# Fitting a nanobody to a cupin strand edge

How does a binder persuade polar groups to give up their water? This site on a cupin type-2 domain-containing protein from the Terrabacteria group mixes exposed backbone, polar loops and aromatic rings. A binder must cover the rings while replacing the hydrogen bonds it displaces.

Target sequence: MQVIRWQESNPPDEEELRQKMQEQGLAPYSWSNGPGDTYAVHSHSYDKVLYCVRGSIRFVLPDTPGPEGIIDLEPGDCMILPAGTRHSAFVGPKGVTCMEAQRTPTRRPQGQKQVER

Starting nanobody: QVQLQESGGGLVQAGGSLRVSCAASGRTLSNYFVAWFRQAPGKEREFLAAMLGNSFKGYGDSVRGRFTISRDYAKNSVDLQLDGLRPEDTAVYYCAAGLDVDGFVFVESYDYWGQGTQVTVSS

Predicted complex (target, then binder):
Amino acid sequence: MQVIRWQESNPPDEEELRQKMQEQGLAPYSWSNGPGDTYAVHSHSYDKVLYCVRGSIRFVLPDTPGPEGIIDLEPGDCMILPAGTRHSAFVGPKGVTCMEAQRTPTRRPQGQKQVER
Amino acid sequence: QVQLQESGGGLVQAGGSLRVSCAASGRTLSNYFVAWFRQAPGKEREFLAAMLGNSFKGYGDSVRGRFTISRDYAKNSVDLQLDGLRPEDTAVYYCAAGLDVDGFVFVESYDYWGQGTQVTVSS
């Protein structure tokens, strides 16, 4: 897991972040969430490259005890979360907008699906 | 099971707007990721937007700023407002739903699919 902090006083705009990600060969998409929402512990089958664009969000890694397992992202900050890393999330008081992409996505045959639950 | 039915497609001039709707029967969509995809002739299905609950919304890069996803719990539906339409938006628009979604932008994450509604944008 890697966190890259934004070093300037003004955060980059969303188009600047998109171009930065595209120059790295990533295919970014955006999402947003309203204030105060929480997400239970889960993981993804892909490496997540995530930039905070607006607002804030906290990630908590239950398998990393102590302060190193708590990651607060503010505009411009980037988190690279390896596939399989368990995490929960807490959206900040003004909501959050993030831009993310997958660096090493899990491949599955198109149209194939896991057993329905 | 969830059964999904799209509606609201049609013919519209470039620059115009449409609202497509995804109504569910069998089960409420309240705990599902619900997404819209589209498929133009000869192309793969393209992710457009997804929604979970009242506040999570994700958008594909090509439609961000033009399309708006929203949910109507009373109608058990998820709608996509299509603004600023262009001829390249011509496609069949599909609604999809899934409970255990690993990546919300991927076709394979969704278990239930509607039959699609045609949107045609004239120049």
């Amino acid at each position: 897991m890697q966190v890259i902090r934004w070093q300037e006083s003004n955060p980059p705009d969303e188009e600047e972040l998109r171009q930065k990600m595209q120059e790295q060969g990533l295919a970014p998409y955006s999402w947003s969430n309203g204030p105060g929402d929480t997400y239970a512990v889960h993981s993804h089958s892909y490496d997540k490259v995530l930039y905070c664009v607006r607002g804030s969000i906290r990630f908590v890694l239950p398998d990393t005890p102590g302060p190193e397992g708590i990651i607060d992202l503010e505009p411009g900050d980037c988190m690279i979360l390896p596939a399989g890393t368990r995490h929960s999330a807490f959206v900040g008081p003004k909501g959050v907008t993030c831009m993310e992409a997958q660096r090493t996505p899990t491949r599955r045959p198109q149209g194939q699906k896991q057993v329905e639950r | 099971q969830v059964q999904l039915q799209e509606s609201g497609g049609g013919l519209v001039q470039a620059g115009g707007s449409l609202r497509v709707s995804c109504a569910a029967s069998g089960r409420t969509l309240s705990n599902y990721f619900v997404a819209w995809f589209r498929q133009a002739p000869g192309k793969e299905r393209e992710f457009l937007a997804a929604m979970l609950g009242n506040s999570f919304k994700g958008y594909g890069d090509s439609v961000r700023g033009r399309f708006t996803i929203s949910r109507d719990y009373a109608k058990n539906s998820v709608d996509l407002q299509l603004d600023g339409l262009r001829p390249e938006d011509t496609a069949v628009y599909y609604c999809a739903a899934g409970l255990d979604v690993d990546g919300f932008v991927f076709v394979e994450s969704y278990d239930y699919w509607g039959q699609g509604t045609q949107v045609t944008v004239s120049s």

All structures here are modeled, so every effect on binding is a prediction, not a measurement. Numbering is sequential along each chain and follows no antibody scheme.

At the start, the binder's Lys57 and Tyr59, in the CDR2 loop, pair backbone to backbone with the target's Ser32 and Ser30. CDR3 reaches the target's Tyr29, Trp31, His44, Ser45 and Gln102. Every change below is made in the binder.

## The strand edge and CDR3

What happens with G58K in CDR2 and D102S in CDR3?

Prediction: The variant ranks far worse, and the model cannot place it reliably. Gly58 lies close to the target's Ser30 and Trp31, where lysine may not fit. Asp102 also hydrogen bonds to the target's His44 and Ser45, so either change could be responsible.

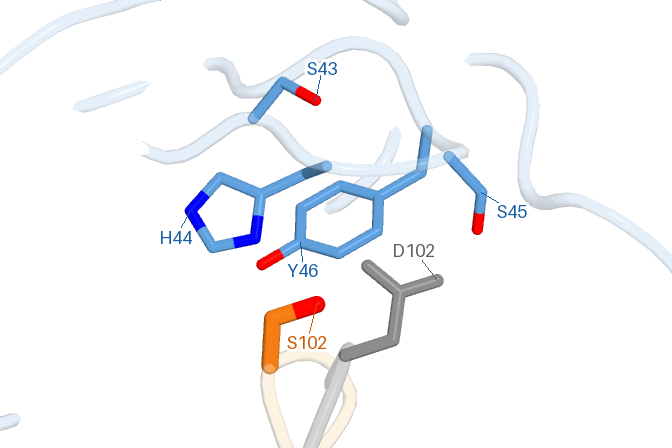
D102S beside the target's Ser43 to Tyr46, overlaid on the earlier pose, with the old side chain gray, the new one orange and target residues blue. Here and below, any dashes link polar atoms that lie close in one sampled model; the text counts only contacts that most of the models share.

Does CDR2 accept F56R with K57W?

Prediction: Binding is expected to be worse, with no dependable pose. Phe56 rests against the target's Trp31 and Asn33. Putting a charge there and a bulky ring at position 57 may disturb the neighboring strand pairing.

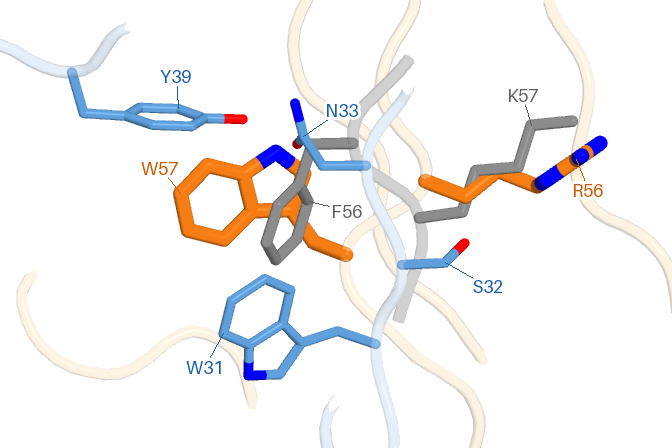
F56R and K57W, overlaid on the earlier pose, near the target's Trp31, Ser32, Asn33 and Tyr39.

How much does L52I, a swap of isomers in CDR2, matter?

Prediction: It ranks far worse, and its placement is uncertain. Leu52 only grazes the target's Tyr39, which explains little. Isoleucine branches nearer the backbone and might distort the loop.

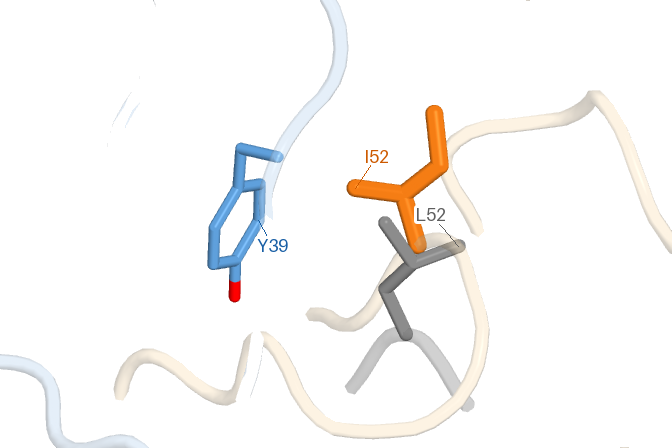
L52I beside the target's Tyr39.

What about E108Y, Y110D and D111W, late in CDR3?

Prediction: The variant is far less likely to bind, by the model, which finds no convincing pose. None of the original residues holds the target steadily, so the cause may lie in the loop's own shape.

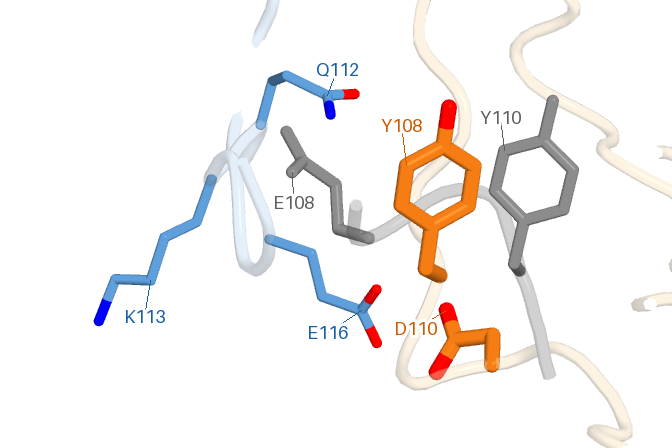
E108Y and Y110D near the target's Gln112, Lys113 and Glu116.

Can hydrophobic residues be exchanged through F56L, L99W and F106L?

Prediction: Together they are predicted to impair binding greatly, leaving the pose unresolved. The leucines replace rings lying against the target's Trp31, Asn33 and Gln102, while tryptophan adds bulk at a CDR3 position without lasting contact. Their effects cannot be separated.

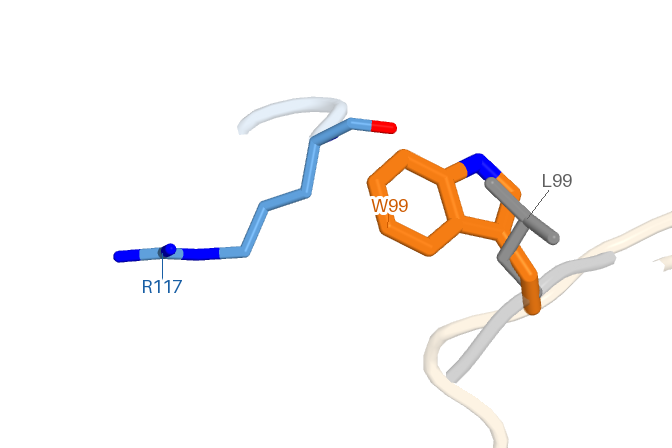
L99W, overlaid on the earlier pose, near the target's Arg117.

## CDR2 and the middle of CDR3

What does N54K do in CDR2?

Prediction: It ranks better and becomes the current lead. Neither asparagine nor lysine makes a persistent target contact here. The pose shifts, the framework's Arg64 loses its salt bridge to the target's Glu14, and Asp61 no longer nestles against the target's Arg18. These contacts do not explain the gain.

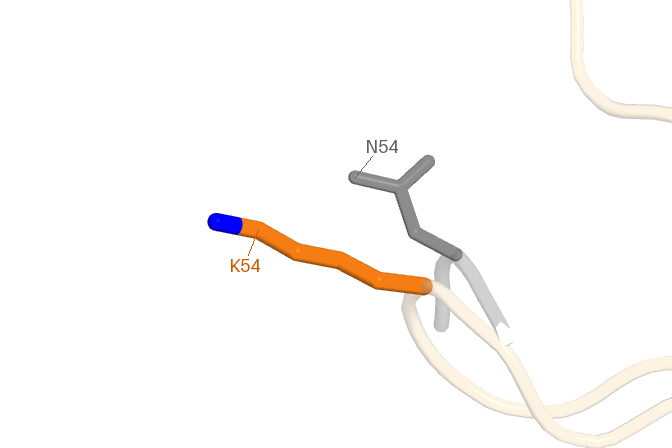
N54K, with no target residue near enough to draw.

Now what follows from K57R, D102S and E108D?

Prediction: This variant ranks far worse than the current lead and has no trustworthy pose. The changes at 57 and 108 preserve charge, whereas serine removes a carboxylate beside the target's His44 and Ser45. That is a possible cause, but it is not isolated.

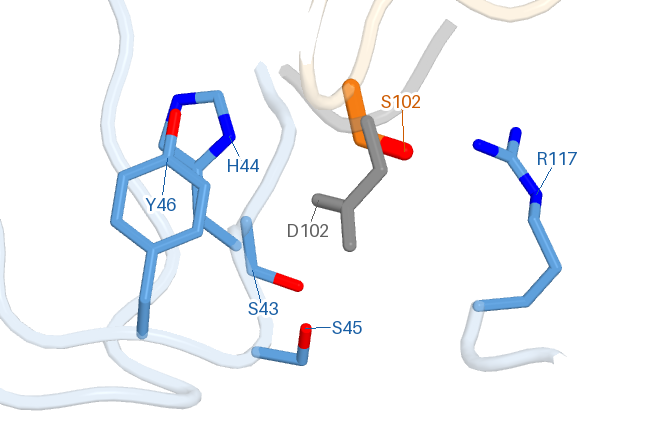
D102S near the target's Ser43 to Tyr46 and Arg117.

How do L52D and G103S fare together?

Prediction: The variant is predicted to bind far better, and both changes carry forward. Where leucine had no regular partner, Asp52 hydrogen bonds to the target's Tyr39. Glycine only brushed the target's Tyr46, but Ser103 sits against it and bonds to the target's Gln102.

The binder's Lys54 also settles against the target's Asp37 and Tyr39, bonding to the backbone of Thr38. Short polar side chains seem well suited to these partners, although neither change earns the credit alone.

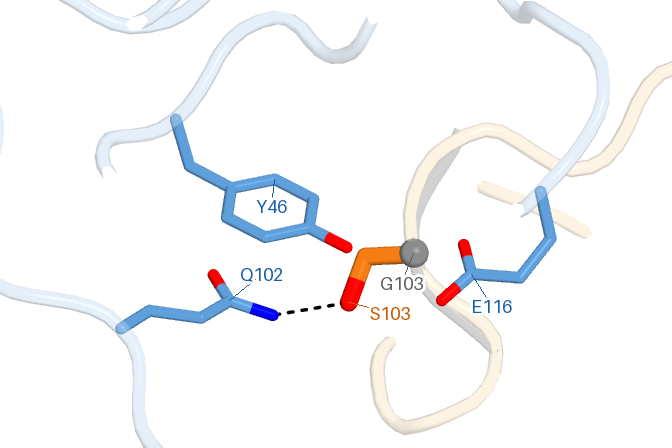
G103S near the target's Tyr46, Gln102 and Glu116.

What of S109A and D111M in CDR3?

Prediction: They rank far worse. Neither position engages the target consistently, before or after. The binder's Lys54 leaves the target's Tyr39, and Asp102 trades bonds to the target's His44 and Ser45 for other contacts nearby, suggesting an indirect effect through loop shape.

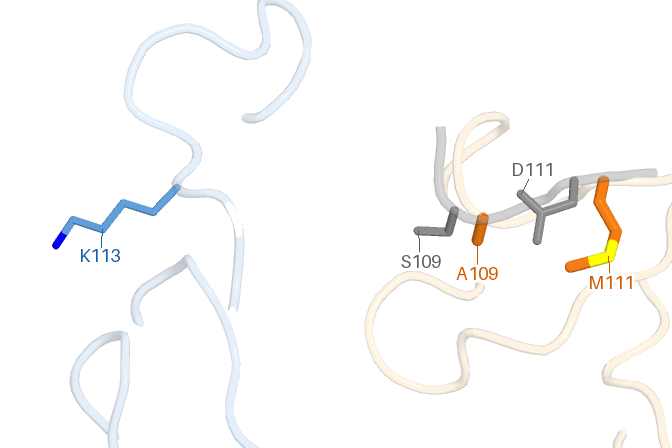
D111M and S109A near the target's Lys113.

Where do K54N, D102P and F106R take the design?

Prediction: Modeled binding is far worse. Asn54 bonds to the target's Asp37 but gives up lysine's hold on Thr38 and Tyr39. Pro102, lacking a backbone NH, keeps none of aspartate's hydrogen bonds. Arg106 bonds to the target's Gln102, but the binder's Asp52 releases Tyr39, so the losses span both loops.

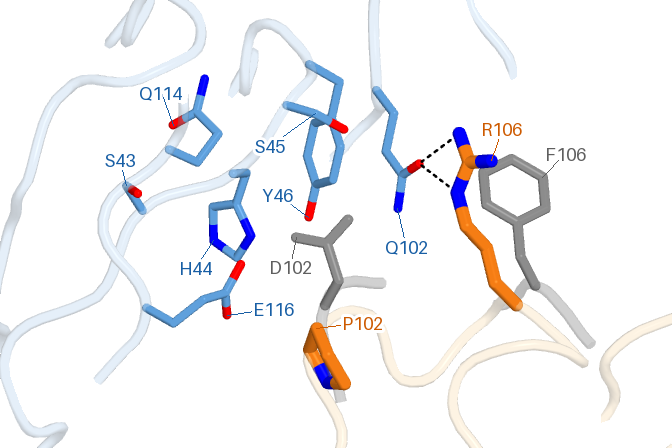
D102P and F106R near the target's Ser43 to Tyr46 and Gln102.

And if those CDR3 positions receive D102A and F106N?

Prediction: The variant ranks about the same, and the current lead stays. Ala102 loses the bonds to the target's Ser45 but keeps its backbone bond to His44. Asn106 replaces ring contact with a hydrogen bond to the target's Gln102. At least in this pairing, neither aspartate nor phenylalanine is essential.

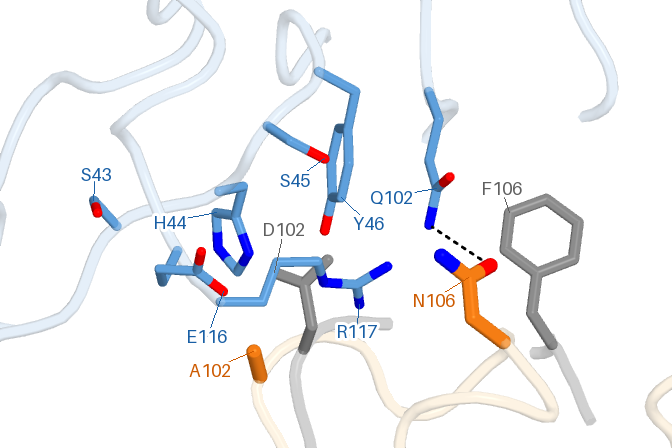
D102A and F106N near the target's Ser43 to Tyr46 and Gln102.

What results from D52L, S103G and F106P?

Prediction: Binding becomes far less likely, by the model. The hydrogen bonds from positions 52 and 103 to the target's Tyr39 and Gln102 vanish, and Pro106 hardly reaches Gln102. The binder's Lys54 loses its contacts too. This supports the value of Asp52 and Ser103 as a pair, though proline may contribute.

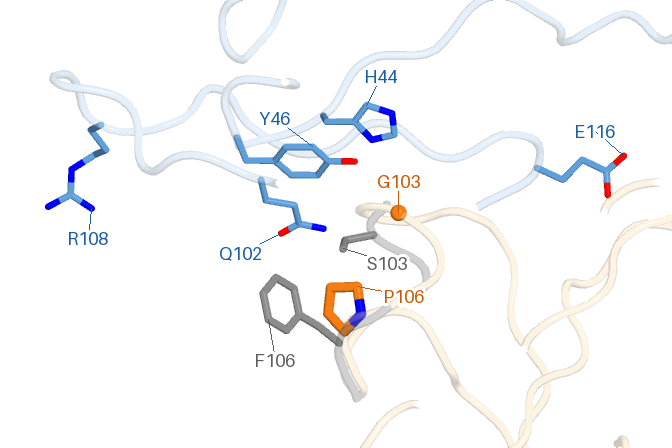
S103G and F106P near the target's His44, Tyr46 and Gln102.

Does CDR3 have room for V101R?

Prediction: It ranks far worse. Val101 pairs through its backbone with Gln114 and Glu116 in the target's tail, whereas arginine lies against the target's Tyr39. The long, charged side chain may intrude where the binder's Asp52 and Lys54 already meet that ring.

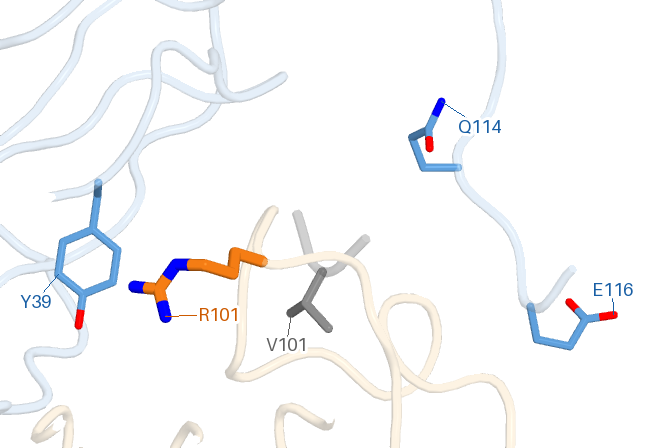
V101R near the target's Tyr39, Gln114 and Glu116.

## The target's turn and the surrounding surface

What happens with S55A in CDR2 and D100I in CDR3?

Prediction: The pair is predicted to impair binding severely. Ser55 hydrogen bonds to Asn33, Gly34 and Asp37 in the target's turn, while alanine merely skims them. Position 100 stays marginal near the target's Lys113, making the missing hydroxyl the likelier cause, though not a proven one.

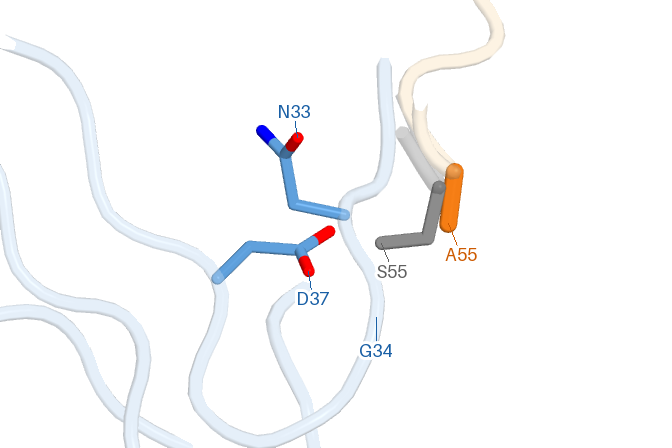
S55A beside the target's Asn33, Gly34 and Asp37.

How does F33R in CDR1 combine with K57T?

Prediction: The variant ranks better and becomes the current lead. Arg33 drops phenylalanine's faint contact with the target's Glu116, and Thr57 keeps the backbone pairing with Ser32. As the pose shifts, the binder's Lys54 and Phe106 lose contact with the target's Asp37 and Gln102, respectively. Threonine's preference for strands could help, but the contacts show no clear reason.

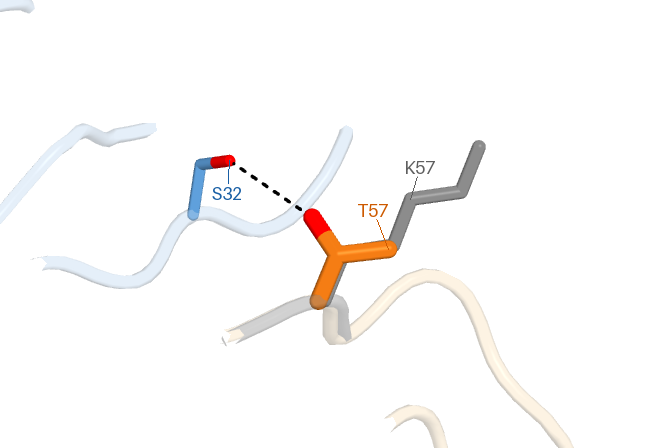
K57T beside the target's Ser32.

What do S55T, D100N and F104P bring?

Prediction: They are predicted to improve binding, and all three are kept. Thr55 preserves serine's bonds to the target's Gly34 and Asp37 and fits closely against Asp37, plausibly helped by its extra methyl. Position 100 has no lasting contact either way. Pro104 gives up the target's Trp31 but retains Tyr29, and may stiffen CDR3.

In the shifted pose, the binder's Lys54 regains Asp37, while Asp102 and Phe106 engage the target's Tyr46. No single change can claim the improvement.

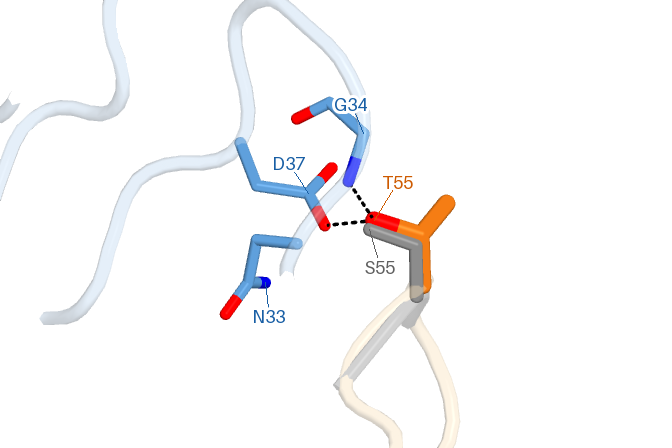
S55T beside the target's Asn33, Gly34 and Asp37.

What is the effect of T57N with F106Y?

Prediction: The variant ranks far worse. Asn57 still pairs with the target's Ser32. Tyr106 keeps the target's Gln102 but loses Tyr46, and the binder's Asp102 loses its backbone bonds to His44 and Tyr46. The added hydroxyl may displace CDR3, though asparagine could also weaken the strand.

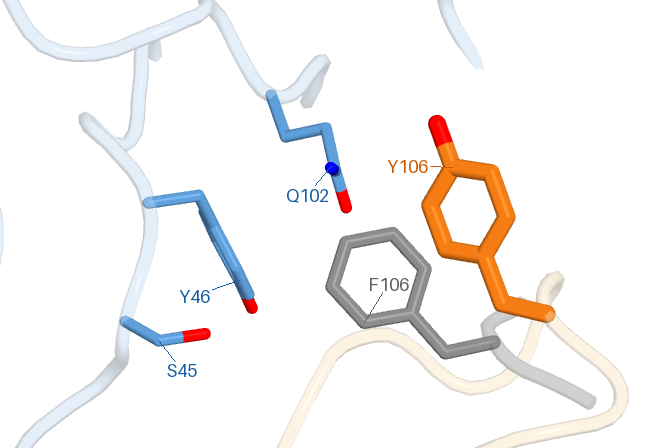
F106Y near the target's Ser45, Tyr46 and Gln102.

What does K54G do by itself?

Prediction: It is predicted to bind far worse. Lysine spans the target's Asp37, Thr38 and Tyr39, while glycine only brushes Asp37. The binder's Thr55 gains contacts in the turn, but Asp52, Phe56 and the framework's Phe47 let go of the target's Tyr39, Asn33 and Tyr29, respectively. Lysine appears to help seat the whole region.

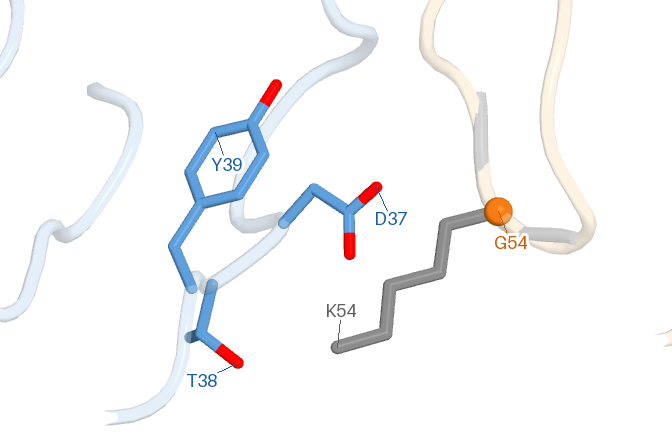
K54G near the target's Asp37, Thr38 and Tyr39.

How does CDR3 respond to V101Q, D102L and P104K?

Prediction: The variant ranks far worse. Gln101 gains only glancing contacts with the target's Tyr39 and His44, Leu102 loses aspartate's hold on His44 through Tyr46, and Lys104 scarcely reaches Tyr29. New framework contacts from Asp61 to the target's Arg18 and Gln22 apparently cannot compensate.

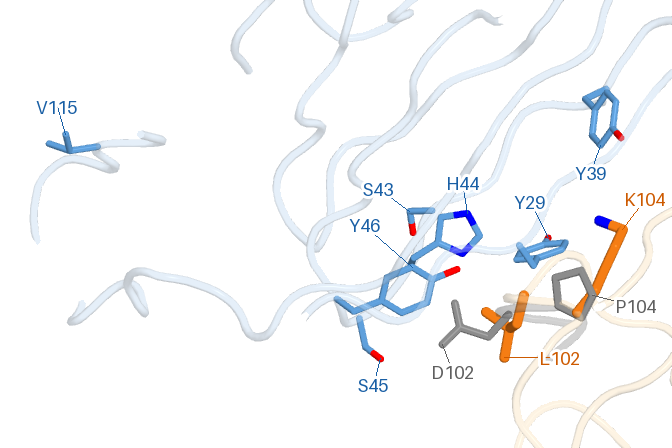
D102L and P104K near the target's Tyr29, Tyr39 and Ser43 to Tyr46.

## The whole interface

The best design carries F33R, L52D, N54K, S55T, K57T, D100N, G103S and F104P. It ranks far better than the start, with a confidently modeled interface.

Final nanobody: QVQLQESGGGLVQAGGSLRVSCAASGRTLSNYRVAWFRQAPGKEREFLAAMDGKTFTGYGDSVRGRFTISRDYAKNSVDLQLDGLRPEDTAVYYCAAGLNVDSPVFVESYDYWGQGTQVTVSS

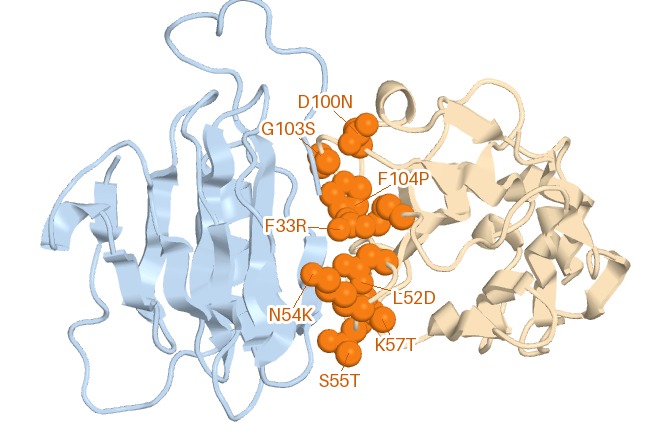
The final complex, with the target pale blue, the binder pale orange and side chains that differ from the start as orange spheres.

So what does this target want? The predictions favor a CDR2 whose backbone at 57 and 59 pairs with the target's Ser32 and Ser30, with Phe56 covering Trp31 and Asn33. They favor a short hydrogen-bond acceptor at 52 for the target's Tyr39, a long lysine at 54 reaching from Asp37 to Tyr39, and a small hydroxyl side chain at 55 for the turn.

In CDR3, they favor backbone bonding from position 102 to the target's His44, a small serine at 103 against Tyr46, and nonpolar Pro104 and Val105 against Tyr29. Position 106 meets the target's Gln102 with phenylalanine, or with asparagine when paired with Ala102. In the framework, Phe47 adds cover for Tyr29, while Asp61 and Arg64 form salt bridges to the target's Arg18 and Glu15.

The predictions argue against isoleucine at 52, glycine at 54 and arginine at 101. More tentatively, they discourage losing the hydroxyl at 55, placing proline or leucine at 102, and remodeling positions 108 to 111, even though these make no lasting contact with the target.